# Minibinder design against a Streptomycetaceae cold-shock protein

Target, a cold-shock protein from Streptomycetaceae: MSYDNKAEGQVKWFNSEKGFGFIAQDSEPDKPLPDVFVHYSAIIVEPGKYRELVDGQRVRFLITRGQKGLQAEEVEPLSKPVQGAHHRH

Starting binder: SNPYEMGVSEEMVEMFLDFMGDALKENGIPFDSRAEVRKAVESMTYKEFSENAKRLKDIQDDPEELAKLVDELLEIAKERQ

All structures and binding effects described here were predicted by computer, and none was measured.

## Helix 3 and the N-terminal loop

The first mutant, K54→I in helix 3 of the binder, was expected to bind about as well as the starting design, which remained the template. Lysine had rested against the target's W13, and isoleucine did the same, while binder Y46 lost contact with target F22. The tryptophan probably needed little more than a stretch of hydrocarbon, which either side chain could supply.

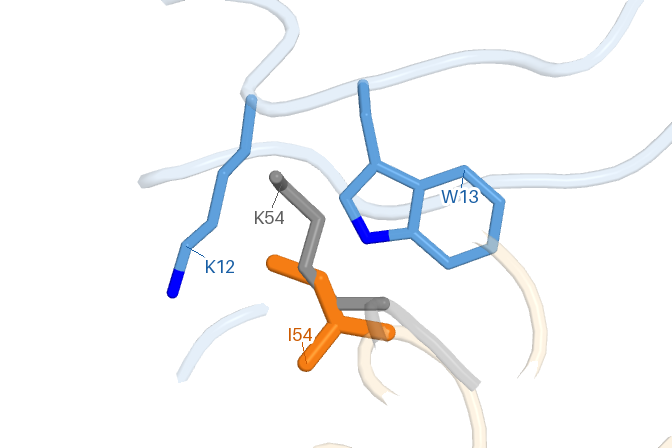
K54→I beside target K12 and W13, with the old side chain in gray, the new one in orange and target residues in blue. Here and below, any dashes link polar atoms that lie close in one sampled model; the text counts only contacts that most of the models share.

Combining M6→D, D22→E, Y46→M and A53→M gave what was expected to be a much weaker binder. In the template, M6 lay along target R65 and Q67 to G69, D22 formed a salt bridge with target K18, and A53 touched target W13. Y46 sat against target F22, G69 and L70 and hydrogen-bonded to the backbone of D35, F37 and L70. The mutant could not be placed reliably on the target. Losing the tyrosine's ring and hydroxyl was a plausible cause, but no substitution could be singled out.

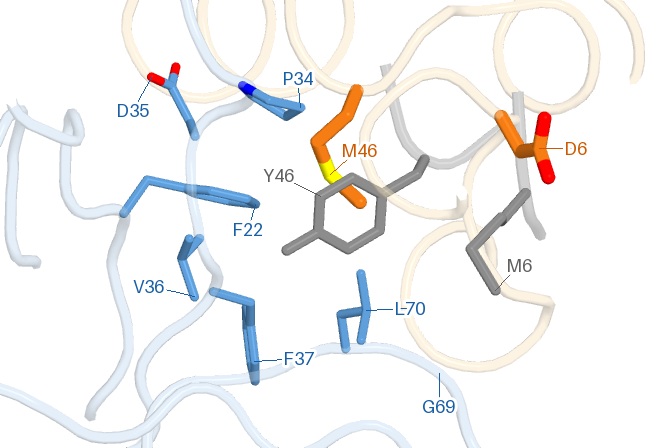
Y46→M and M6→D, shown with target F22, P34 to F37, G69 and L70.

With F49→L, also in helix 3, the design was expected to be a weaker binder. The phenylalanine had met the ring of target F22, whereas the mutant had no dependable binding mode. Leucine is hydrophobic but smaller and not flat, so ring size and shape may have mattered here.

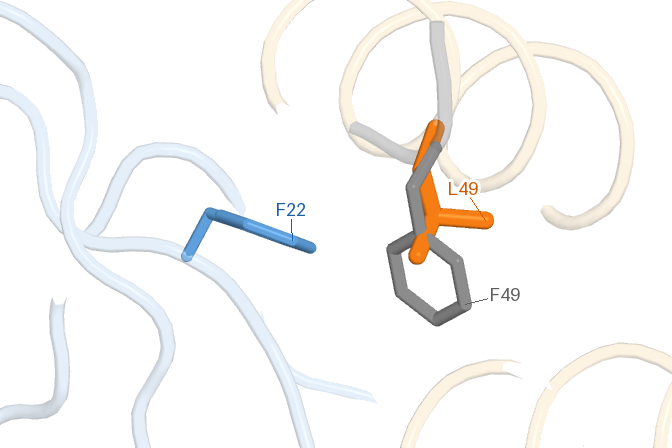
F49→L next to target F22.

S1→N, at the binder's N-terminus, left predicted binding essentially unchanged and was not adopted. Serine had hydrogen-bonded to target R65, and asparagine made no lasting contact. A bond at an exposed chain end competes with water and was probably worth little.

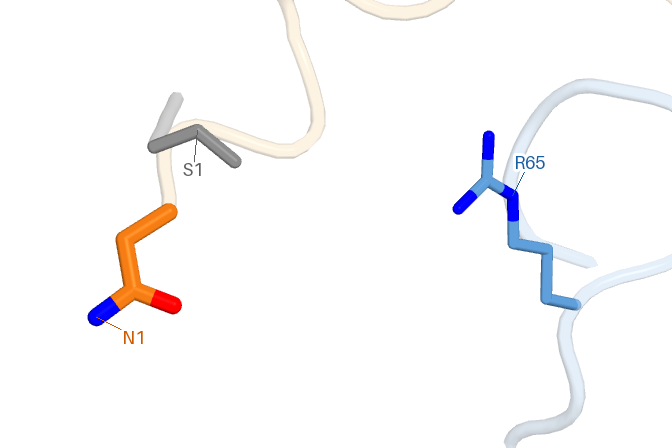
S1→N next to target R65.

The M6→V mutant, in the same loop, was expected to be neither a stronger nor a weaker binder. The shorter valine gave up methionine's contacts with target R65 and Q67 to G69 and touched L70 instead. Binder S9 gained contact with target K68, while binder E11 lost contact with H39. Y46 picked up target F37 but lost G69 and its hydrogen bond to the D35 backbone. These gains and losses may have cancelled, and the template kept M6.

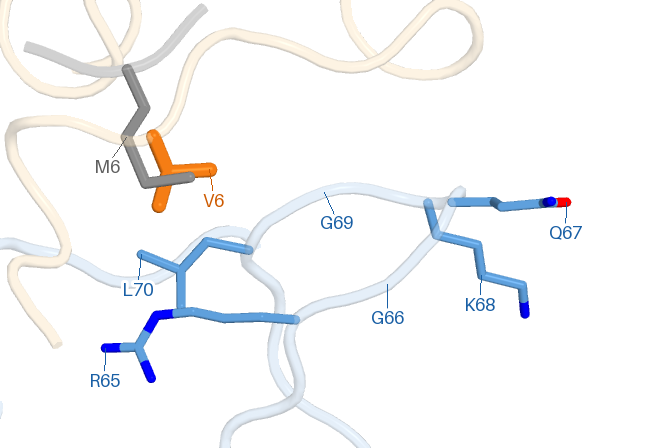
M6→V with the target segment from R65 to L70.

## Helices 1 and 3 over the target's strands

F49→N was expected to make a far weaker binder. A small polar amide replaced the ring that had lain against target F22, and the modelled complex became too uncertain to assign contacts. Together with the milder loss for leucine, this suggested that position 49 benefited from hydrophobic bulk and was best served by the aromatic ring.

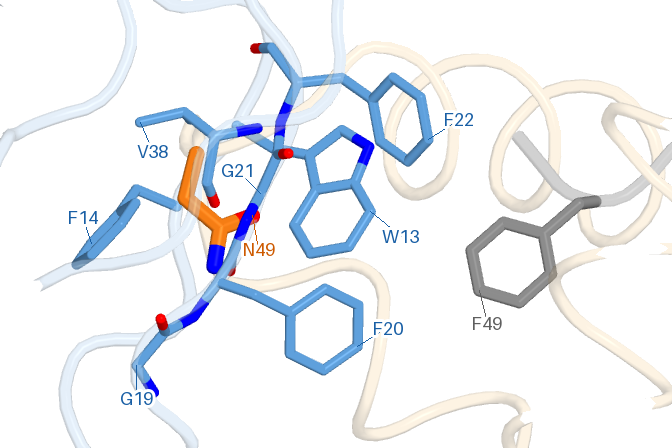
F49→N overlaid on the template's pose, with target W13, F14, G19 to F22 and V38.

The helix 1 substitution E11→R produced what was expected to be a much stronger binder, and this became the template. Glutamate had touched target H39 and hydrogen-bonded to Q71. Arginine dropped that bond, kept H39 and reached F37. Its long chain and flat guanidinium group can lie against aromatic rings, which may have helped, although the contacts did not clearly account for so large a gain.

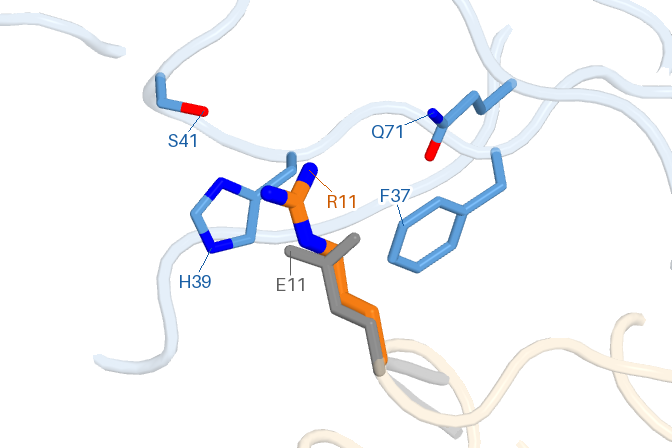
E11→R among target F37, H39, S41 and Q71.

Adding S50→E in helix 3 was expected to give a stronger binder again, and the substitution was carried forward. Serine had touched only target F22. Glutamate kept that contact, formed a salt bridge with target K12 and also came up against D35, a like charge. The attraction to the lysine apparently outweighed any repulsion from the aspartate.

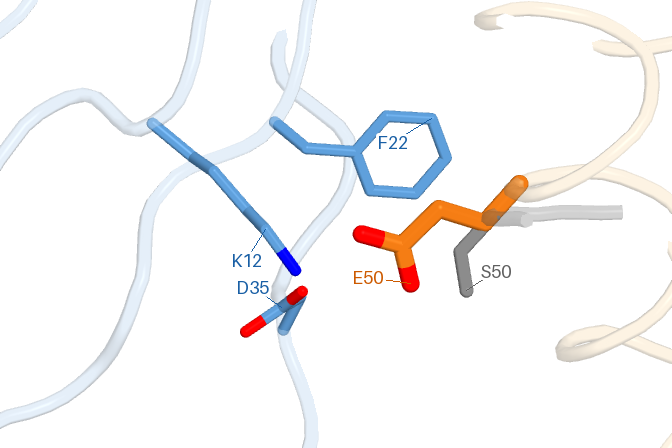
S50→E with target K12, F22 and D35.

The next mutant carried R11→E, M15→I, G21→E and K57→N, and was expected to be a stronger binder than the template, which it replaced. The restored E11 regained its hydrogen bond to target Q71 and gave up arginine's contacts with F37 and H39. In the same helix, I15 kept methionine's contacts with target F20 and H39 but not with G19. Position 21 had no consistent target contact before or after, although glutamate generally favors a helix more than glycine does. In helix 3, N57 stayed against target W13 and added a hydrogen bond to N15.

No one substitution could be credited. The result did show that R11, despite its earlier benefit, was dispensable in this combination.

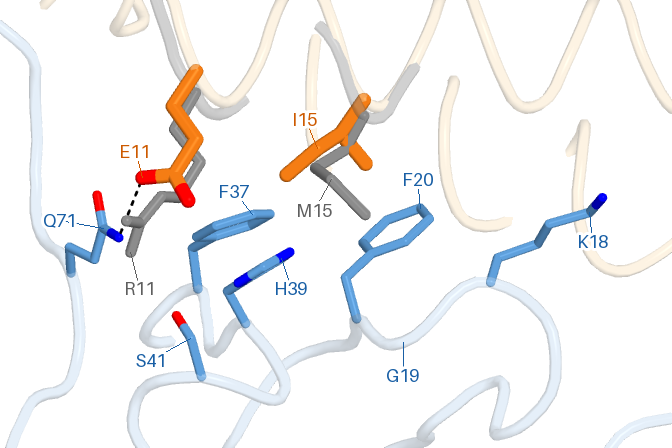
M15→I and R11→E, shown with target K18, G19, F20, F37, H39, S41 and Q71.

## The loop after helix 3

D62→N made no appreciable difference to predicted binding, so the template kept its aspartate. Neither side chain made a lasting contact with the target, which probably explained why removing the charge mattered so little.

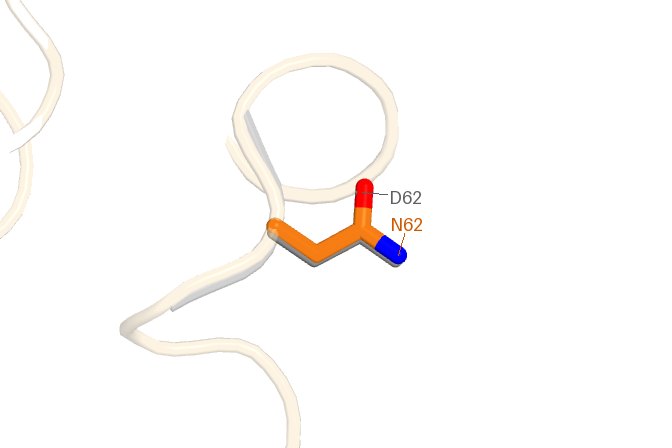
D62→N, with no target residue near enough to be drawn.

An equally good binder, more or less, was expected from Q60→N, which was also left out. Glutamine had only grazed target N15, and the shorter asparagine held no consistent contact. That glancing touch seemed to contribute little.

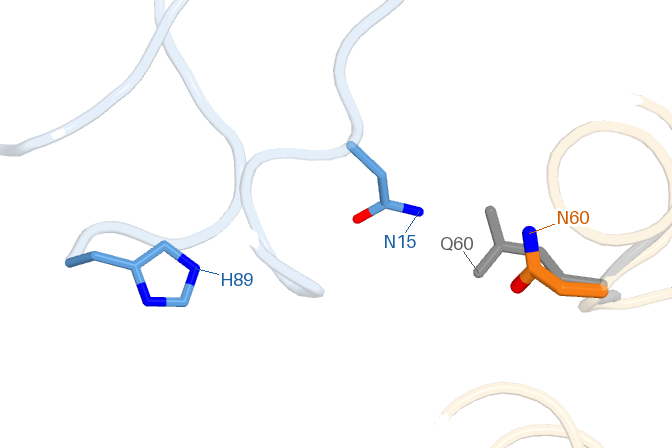
Q60→N with target N15 and H89.

## Around Y46 and the target's W13

Together, P3→K, Y4→V, V8→W and Y46→T were expected to yield a far weaker binder. In the N-terminal loop, K3 lost proline's contacts with target P34 and L70. V4 lost tyrosine's contact with P34 and its hydrogen bond to the D35 backbone, and merely brushed Q67. W8 lay against target G66, G69 and Q71, where valine had only skimmed K68.

In helix 3, T46 kept contact with target G69 and hydrogen-bonded to the K68 backbone, but lost tyrosine's interactions with F22, D35, F37 and L70. The binder shifted on the target, and its M6 lost contact with G69. The new contacts apparently could not make up for the old ones, though the loss could not be traced to one position.

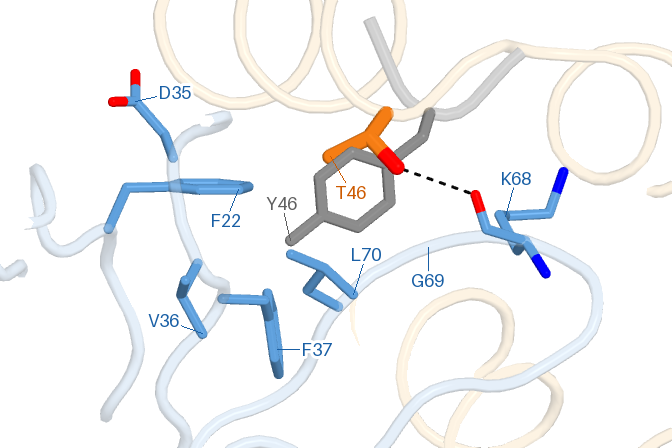
Y46→T with target F22, D35 to F37 and K68 to L70.

A much weaker binder was also expected from M12→F, Y46→L, K54→D and N57→R. In the template, M12 touched target F37, K54 and N57 both lay against W13, and N57 hydrogen-bonded to N15. No trustworthy arrangement emerged for the mutant. Leucine could not reproduce the side-chain hydrogen bonding of Y46, and aspartate offered little hydrocarbon to the tryptophan. Every mutant lacking Y46 fared very poorly, but each carried other substitutions, so the case for the tyrosine remained circumstantial.

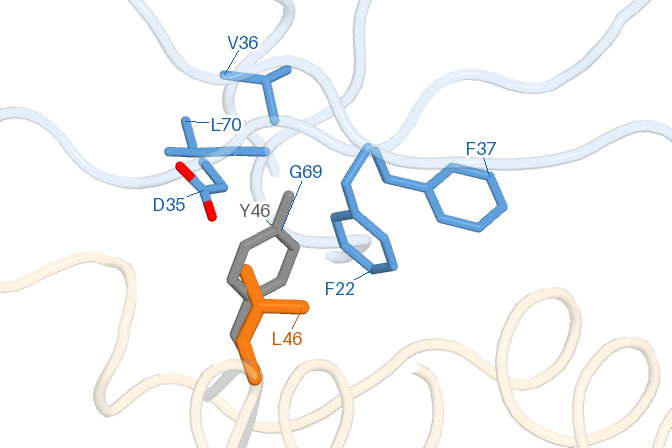
Y46→L with target F22, D35 to F37, G69 and L70.

On its own, K54→F was expected to bind much as the template did, and it was not retained. Phenylalanine contacted target W13, as lysine and isoleucine had. An aromatic partner for the tryptophan thus brought no evident advantage at this position.

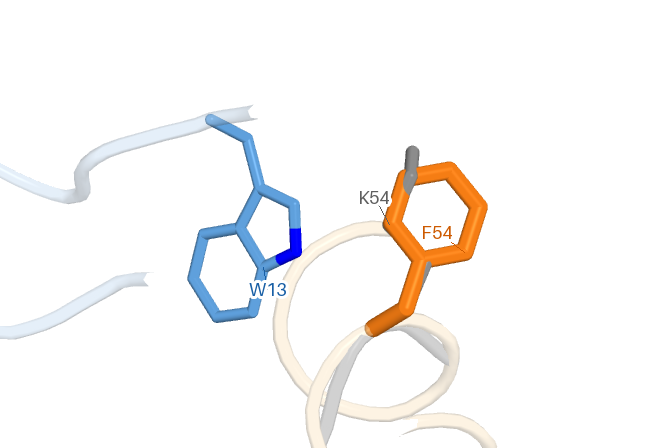
K54→F next to target W13.

## The rim at target K68 and K18

V8→I, in the binder's N-terminal loop, was expected to leave binding about the same, so valine stayed. Both side chains only skimmed target K68, and the extra carbon made no new contact.

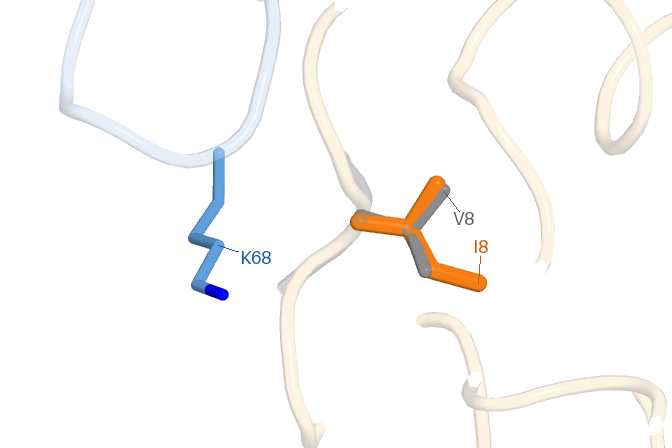
V8→I next to target K68.

One position along, S9→I gave a mutant expected to be a weaker binder. Isoleucine made fuller contact with target K68 than serine had, but binder Y46 lost its hydrogen bond to the target's D35 backbone. That bond had also disappeared with M6→V at no clear cost, so its loss was an incomplete explanation. Serine just before a helix often caps it, and isoleucine may have disturbed the start of helix 1.

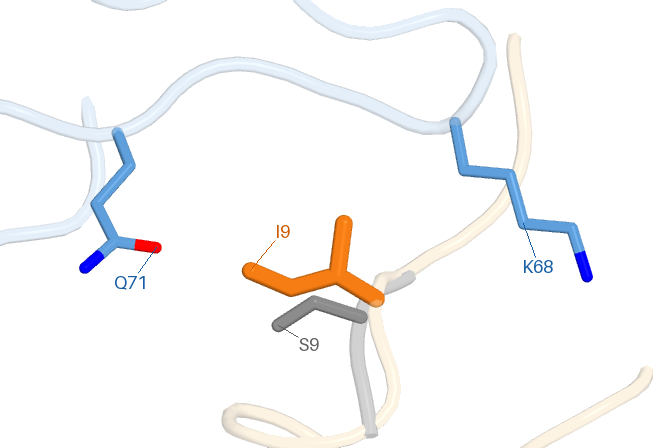
S9→I with target K68 and Q71.

For D22→N in helix 1, predicted binding was on a par with the template, which was kept. Aspartate's salt bridge with target K18 became a hydrogen bond, and the side chains stayed in contact. A neutral polar partner appeared to be enough for this lysine.

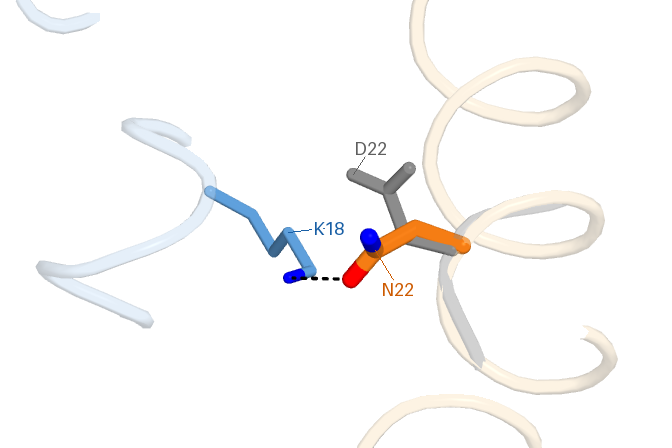
D22→N next to target K18.

## The resulting design

The best design overall was the mutant that combined R11→E, M15→I, G21→E and K57→N with the earlier S50→E. It was expected to be a much stronger binder than the starting design, and its interface was modelled with confidence. Because position 11 had returned to glutamate, it differed from the start only at positions 15, 21, 50 and 57.

Best design: SNPYEMGVSEEMVEIFLDFMEDALKENGIPFDSRAEVRKAVESMTYKEFEENAKRLNDIQDDPEELAKLVDELLEIAKERQ

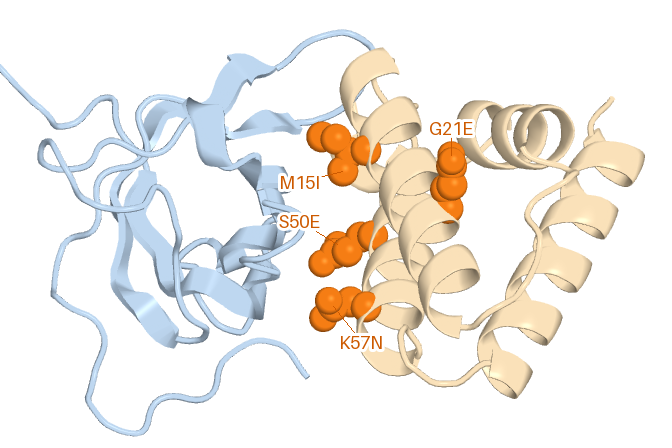
The whole final complex, with the target in pale blue, the binder in pale orange and side chains that differ from the start as orange spheres.

## What the predictions favored on this target

The predictions favored covering the aromatic residues on the target's strands, W13, F20, F22 and F37, with rings and hydrocarbon. The clearest case was binder F49, against F22 and F37, where phenylalanine did better than leucine and far better than asparagine. Y46 also appeared central, combining ring contacts with hydrogen bonds to the target backbone, though it was never changed alone. Binder M12, I15, F19 and A53 completed the cover, and P3 and Y4 met the target around P34, but their individual contributions were not isolated.

Around this core, the predictions favored glutamate at binder position 50 to pair with target K12. Asparagine at 57, bonding to target N15, belonged to a favorable combination. Position 11 depended on context, with arginine strongly preferred in the starting design and glutamate present in the best one. Position 54 accepted lysine, isoleucine or phenylalanine against target W13, and position 22 accepted aspartate or asparagine beside target K18. The single substitutions tried at 1, 6, 8, 60 and 62 offered no gain.

The predictions argued against smaller or polar side chains at binder position 49, isoleucine at position 9, and combinations that removed Y46.